# Mutating a three-helix minibinder against an ABM domain protein

The binder covered a surface formed by two helical stretches and an adjoining β-strand of an ABM domain-containing protein from Mycobacteriales. The helix near the target's N-terminus was largely nonpolar, whereas the other carried several charged side chains.

Target: MAAIVWLTGVARQWTATGRPPHAHAAGKALPREEGSMFLQVFQGKVADEDGLRRCMDRWSEELRPGADGYLGSTCGLSDDGTFLCMVRFESEDAARRNSSRPEQGEWWAECERCFEGPVTFMDCPDVTMWLDGGSDDAGFVQVLEGHTTDAHRMRELLTQNGSRLHEVRPEIIGGTFGTYGEDGYIEAVYFRSEAEAREHEKMEVPDDLRELMQEEERIMGKVTYYDLHNPMMISAGTSGMGESR

Starting design: MGYEDLSQAEKDFIWRLIYEFDEFALGDDLEGAYEVYRELRDYLLETGSHNEFLWFIYREMREYLAEKYAALQ

In the 73-residue starting design, helix 1 lay against the target's N-terminal helix (around L7–T15), and helix 2 faced target A109–R113. Helix 3 touched both regions and ran on to the strand around target F121.

All structures and effects described here came from computation, and none was measured by experiment. Each mutant was made from, and compared with, the best design so far, called the incumbent. Residues belong to the binder unless assigned to the target.

## 1. E52Q+E63K

This mutant was predicted to bind worse than the starting design and was discarded. In helix 3, Q52 lay against target W14 just as E52 had. K63 only grazed target H24, with which E60 lost contact. Both mutations removed a negative charge, but the contacts offered no clear explanation for the decline.

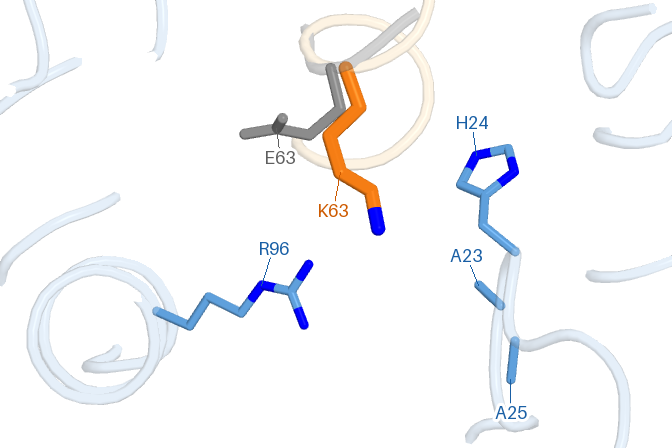
E63K near target H24 and R96, with the old side chain gray, the new one orange and target residues blue, as in all close-ups. Throughout, dashed lines are the polar contacts of just the one model drawn; some don't hold up in repeat predictions, and the text doesn't count them.

## 2. Y37E+A70V

Predicted affinity decreased sharply, and the starting design remained the incumbent. Y37, in helix 2, had packed against target E112 and hydrogen-bonded to it. Glutamate replaced that pairing with two neighboring negative charges, a likely source of repulsion. V70 made closer contact with target F121, and new hydrogen bonds formed elsewhere, but these evidently did not compensate.

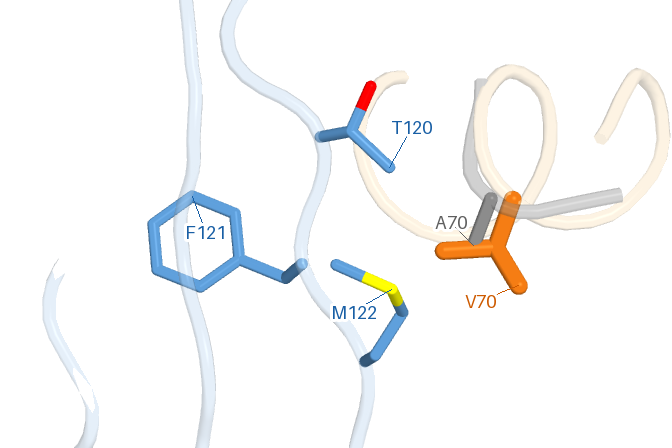
A70V beside target T120, F121 and M122.

## 3. Y3W+R41K+F56L+Y64F

These mutations were predicted to be strongly deleterious and were dropped. The complex could not be modelled reliably, so the new contacts were unknown. Originally, R41 had formed a salt bridge with target E112, F56 had nestled among target V10, W14, P21 and A23, and Y3 and Y64 had touched target T15 and W6, respectively. No single mutation could be blamed.

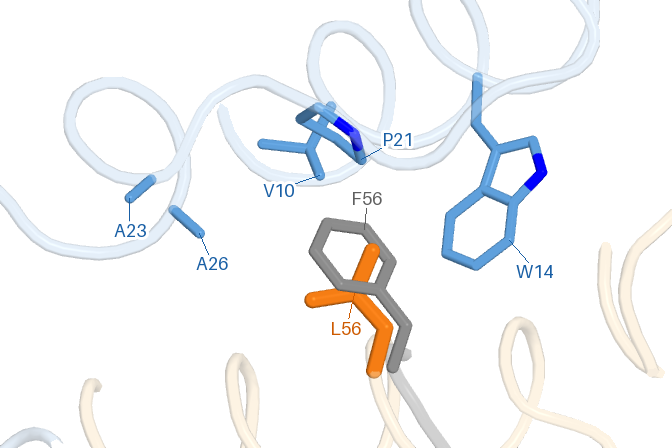
F56L among target V10, W14, P21 and A23.

## 4. Y3I+I18V+F21W+E60R

This combination was predicted to be neutral, leaving the incumbent in place. I3 retained the contact with target T15, V18 with target L7 and T8, and W21 with target L7, suggesting that these nonpolar contacts tolerated changes in size. R60 made only glancing contacts where E60 had packed against target W6, L7 and H24.

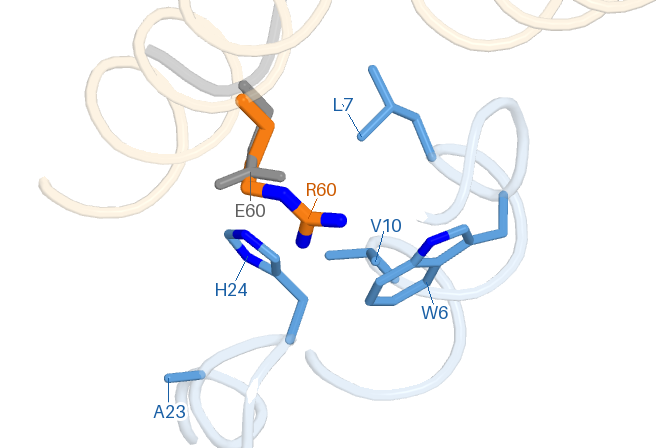
E60R near target W6, L7, V10 and H24.

## 5. W55R+E63D+Q73L

The mutant was expected to be a much weaker binder and was rejected. W55, in helix 3, had lain across target G105, E106 and A109, where small residues leave room for a broad ring. The flexible, charged arginine scarcely reached this patch, and Y58 lost contact with target A109. D63 and the terminal L73 touched the target only lightly. Loss of the tryptophan was a plausible cause, although it was not tested alone.

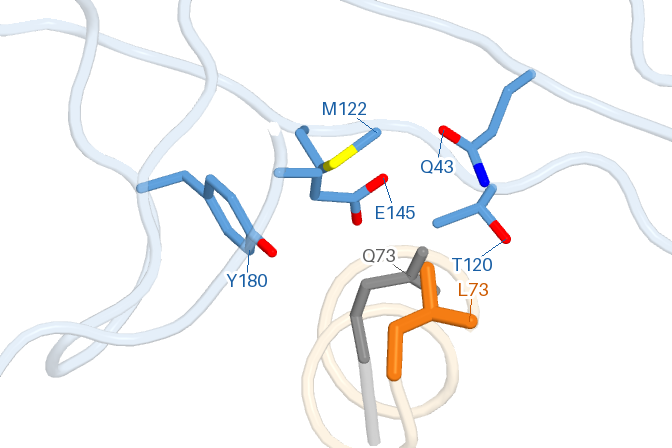
Q73L near target Q43, M122, E145 and Y180.

## 6. L26E+E60I+A66G

Predicted affinity increased, and this mutant became the incumbent. G66 formed a backbone-to-backbone hydrogen bond with target F121, against which A66 had only packed. Removing the methyl group may have let helix 3 approach the strand more closely. I60 offered target L7 a nonpolar partner, while position 26 stayed outside the interface. Elsewhere, Y58 gained packing against target W108 and a hydrogen bond to target E112, and R59 reached target S100.

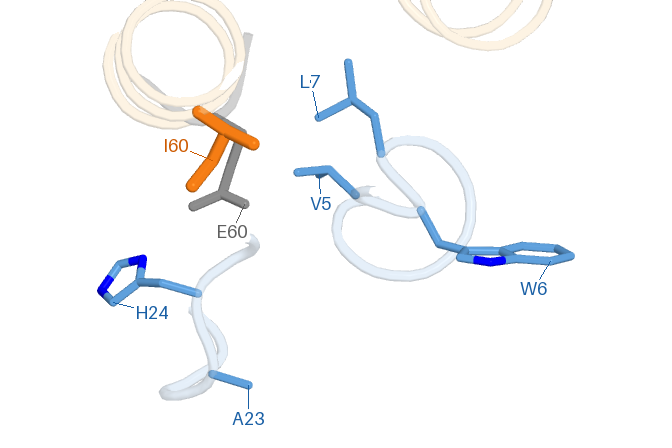
E60I near target W6, L7 and H24.

## 7. E67H+Q73L

The pair was predicted to be beneficial, and both mutations were carried forward. E67 had only brushed the target, whereas H67 packed against target F121 and D123 and hydrogen-bonded to the aspartate. Histidine presumably suited this spot by combining a ring with a hydrogen-bond donor. L73 exchanged the incumbent's hydrogen bonds to target Q43, T120 and H147 for packing on target M122 and E145. Q73L was therefore unlikely to have been the main liability in mutant 5.

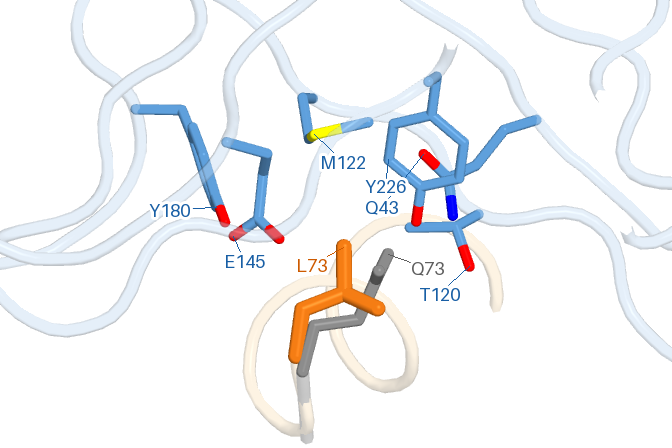
Q73L with target Q43, T120, M122 and E145.

## 8. F21L+E23L+A25W

Predicted affinity was essentially unchanged, and mutant 7 remained the incumbent. All three mutations lay in helix 1. L21 preserved the contact with target L7, and L23 made no lasting contact. W25 reached target W6, but W15 lost target T8. The added hydrophobic surface brought no evident net gain.

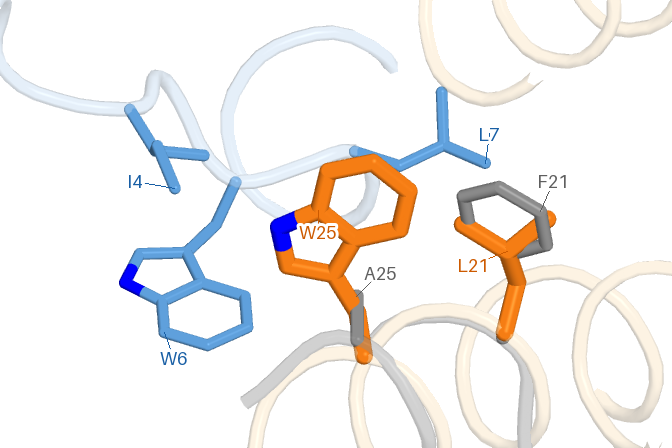
F21L and A25W near target I4, W6 and L7.

## 9. I18T+F56V+G66L+H67R

This mutant was predicted to bind far worse and was set aside. L66 packed against target F121 but lacked glycine's backbone hydrogen bond. R67 gave up histidine's contacts with target F121 and D123 and came near the like-charged target R96. The smaller V56 lost target V10 and P20, while T18 kept target L7 and gained a backbone hydrogen bond to target T8. Disruption along the strand probably contributed to the decline.

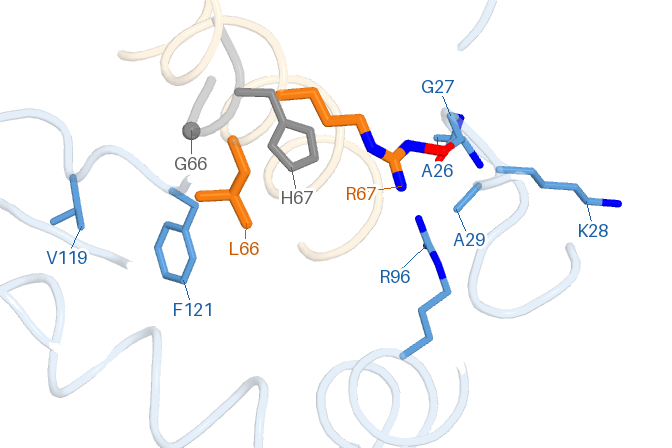
H67R and G66L near target K28, R96, V119 and F121.

## 10. W15D+F56D+I57E+Y69F

These mutations were predicted to be deleterious and were not kept. W15, F56 and I57 had all packed against the target's N-terminal helix, and none of their acidic replacements held a contact. Carboxylates are costly to bury, which probably explained their withdrawal from this largely nonpolar face. The binder shifted, and Y3 and I18 lost their contacts too. F69 retained target P118 and added target T120.

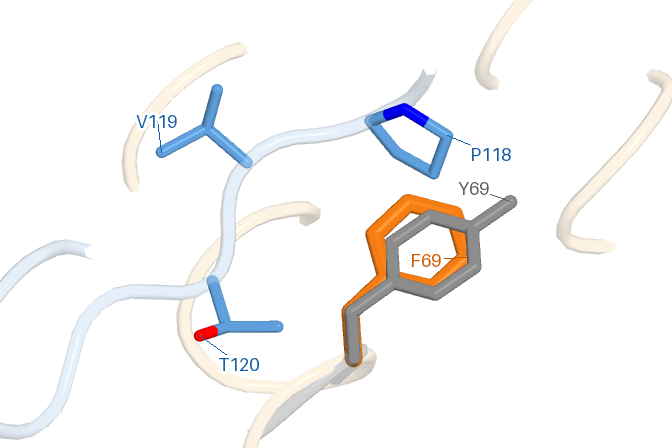
Y69F beside target P118, V119 and T120.

## 11. Y3I+Y58K

Predicted affinity fell steeply, so the incumbent stood. No reliable binding arrangement emerged. Because Y3I had been tolerated in mutant 4, Y58K was the likelier cause. The ring of Y58 had packed against target W108 and A109, a role that a slender, charged lysine would fill poorly.

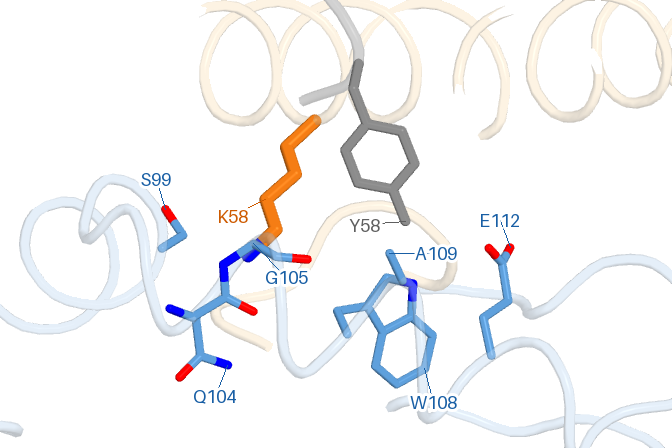
Y58K, superimposed on the earlier design's pose, near target W108, A109 and E112.

## 12. L45Q+H67R+Y69L+L73E

The mutant was expected to be a weaker binder and was discarded. Q45, in helix 2, gained hydrogen bonds to target R113 and the backbone of target A109, and L69 packed against target P118 and T120. However, R67 again lacked histidine's bond to target D123. E73 hydrogen-bonded to target Y180 but left target M122 and put a negative charge beside target E145. These costs apparently outweighed the new polar contacts.

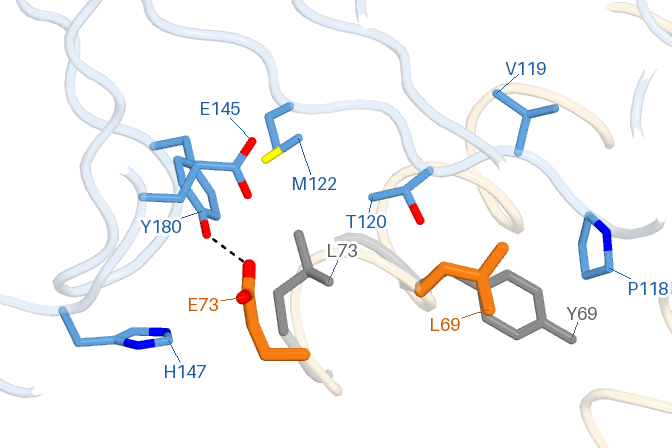
L73E and Y69L near target P118, T120, E145, H147 and Y180.

## 13. H50K+W55R

This pair was predicted to be strongly deleterious, and the incumbent was retained. In the loop before helix 3, K50 turned a hydrogen bond with target E106 into a salt bridge. R55, however, abandoned target G105, E106 and A109, and Y58 lost target W108. The resemblance to mutant 5 pointed to W55R as the damaging mutation.

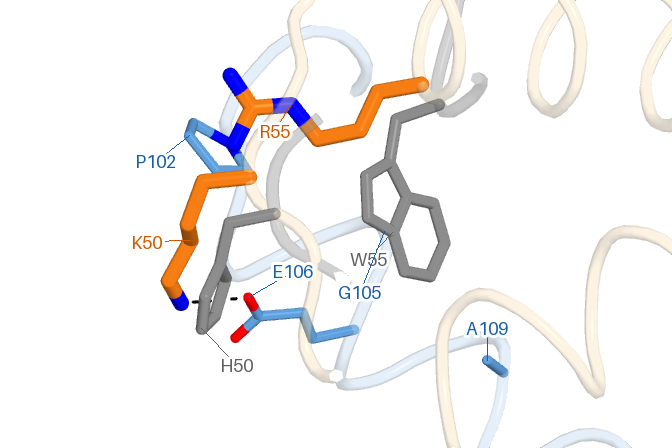
W55R and H50K near target P102, G105, E106 and A109.

## 14. Y58R+R62F

The mutant was predicted to bind much worse and was rejected. Its position on the target could not be established. In the incumbent, Y58 and R62 had both packed against target W108, with R62 also reaching target F121. As in mutant 11, a cation had replaced the tyrosine, suggesting that its ring mattered, although R62F may have contributed.

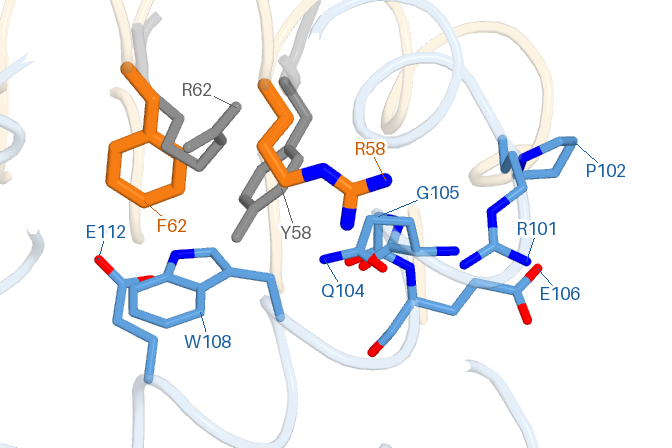
Y58R and R62F, superimposed on the earlier design's pose, near target G105, W108 and E112.

## 15. I18V+H50K+E52G+F53L

Predicted affinity increased, and all four mutations passed into the new incumbent. The binder shifted relative to the target's N-terminal helix. V18 packed against target L7, V10 and W14, while L53 met target I4 instead of phenylalanine's partners, target A11, W14 and T15. G52 made no contact where glutamate had touched target W14. K50 again formed a salt bridge with target E106, this time with W55 intact. The smaller side chains may have permitted the new fit, but I18V had been part of a neutral mutant earlier, and no mutation could be credited alone.

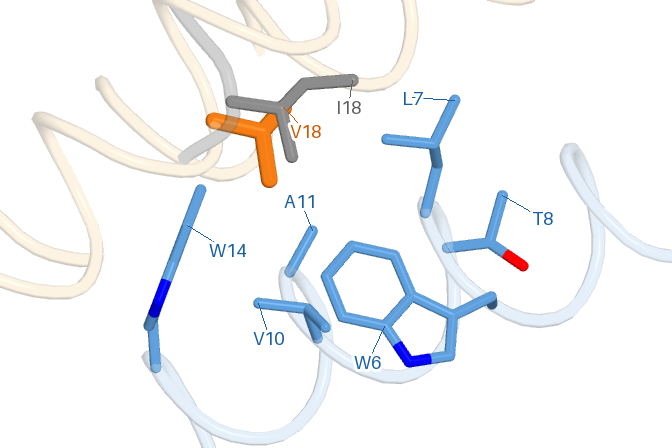
I18V near target L7, T8, V10 and W14.

## 16. E4L+F21L+Y37W

The mutant was expected to be a far weaker binder and was not adopted. W37 still packed against target E112 but lacked tyrosine's hydrogen bond, and the bond from Y58 to the same glutamate also vanished. F21L had been tolerated in mutant 8, but F21 had since moved onto target W14, with which leucine made no lasting contact. Either loss could have mattered. Position 4 remained outside the interface.

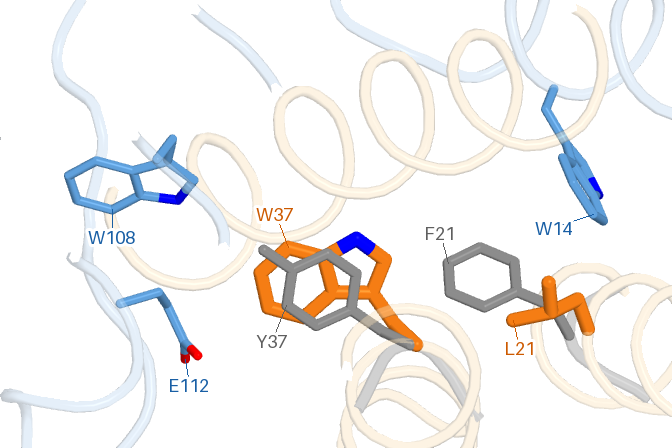
Y37W and F21L with target W14, W108 and E112.

## The final design

Mutant 15 was the best design overall and was predicted to bind far better than the starting design, with a confidently modelled interface. It carried I18V+L26E+H50K+E52G+F53L+E60I+A66G+E67H+Q73L.

Final design: MGYEDLSQAEKDFIWRLVYEFDEFAEGDDLEGAYEVYRELRDYLLETGSKNGLLWFIYRIMREYLGHKYAALL

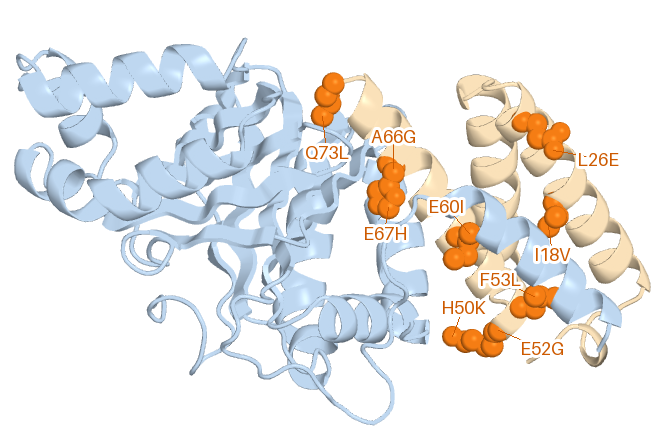
The final complex, with the target pale blue, the binder pale orange and side chains that differ from the start as orange spheres.

## What the target wanted from a binder

On the target's charged helix, the predictions favored aromatic side chains: W55 over target G105 and A109, and Y58 against target W108. Target E112 was served by hydrogen bonds from Y37 and Y58 and a salt bridge from R41, while K50 paired with target E106.

Along the strand, they favored glycine at 66 for a backbone hydrogen bond to target F121, histidine at 67 for target D123, and leucine at 73 against target M122. The target's N-terminal helix accepted more than one arrangement of nonpolar side chains, finally including W15, V18, F21, L53, F56 and I60.

The predictions argued against cations at 55 or 58, arginine at 67, bulk at 66, replacement of Y37, and acidic residues beside target E112 or E145 or in place of the nonpolar residues at 15, 56 and 57. Because mutations were always tested in groups, these preferences were inferences, best supported where different mutants agreed.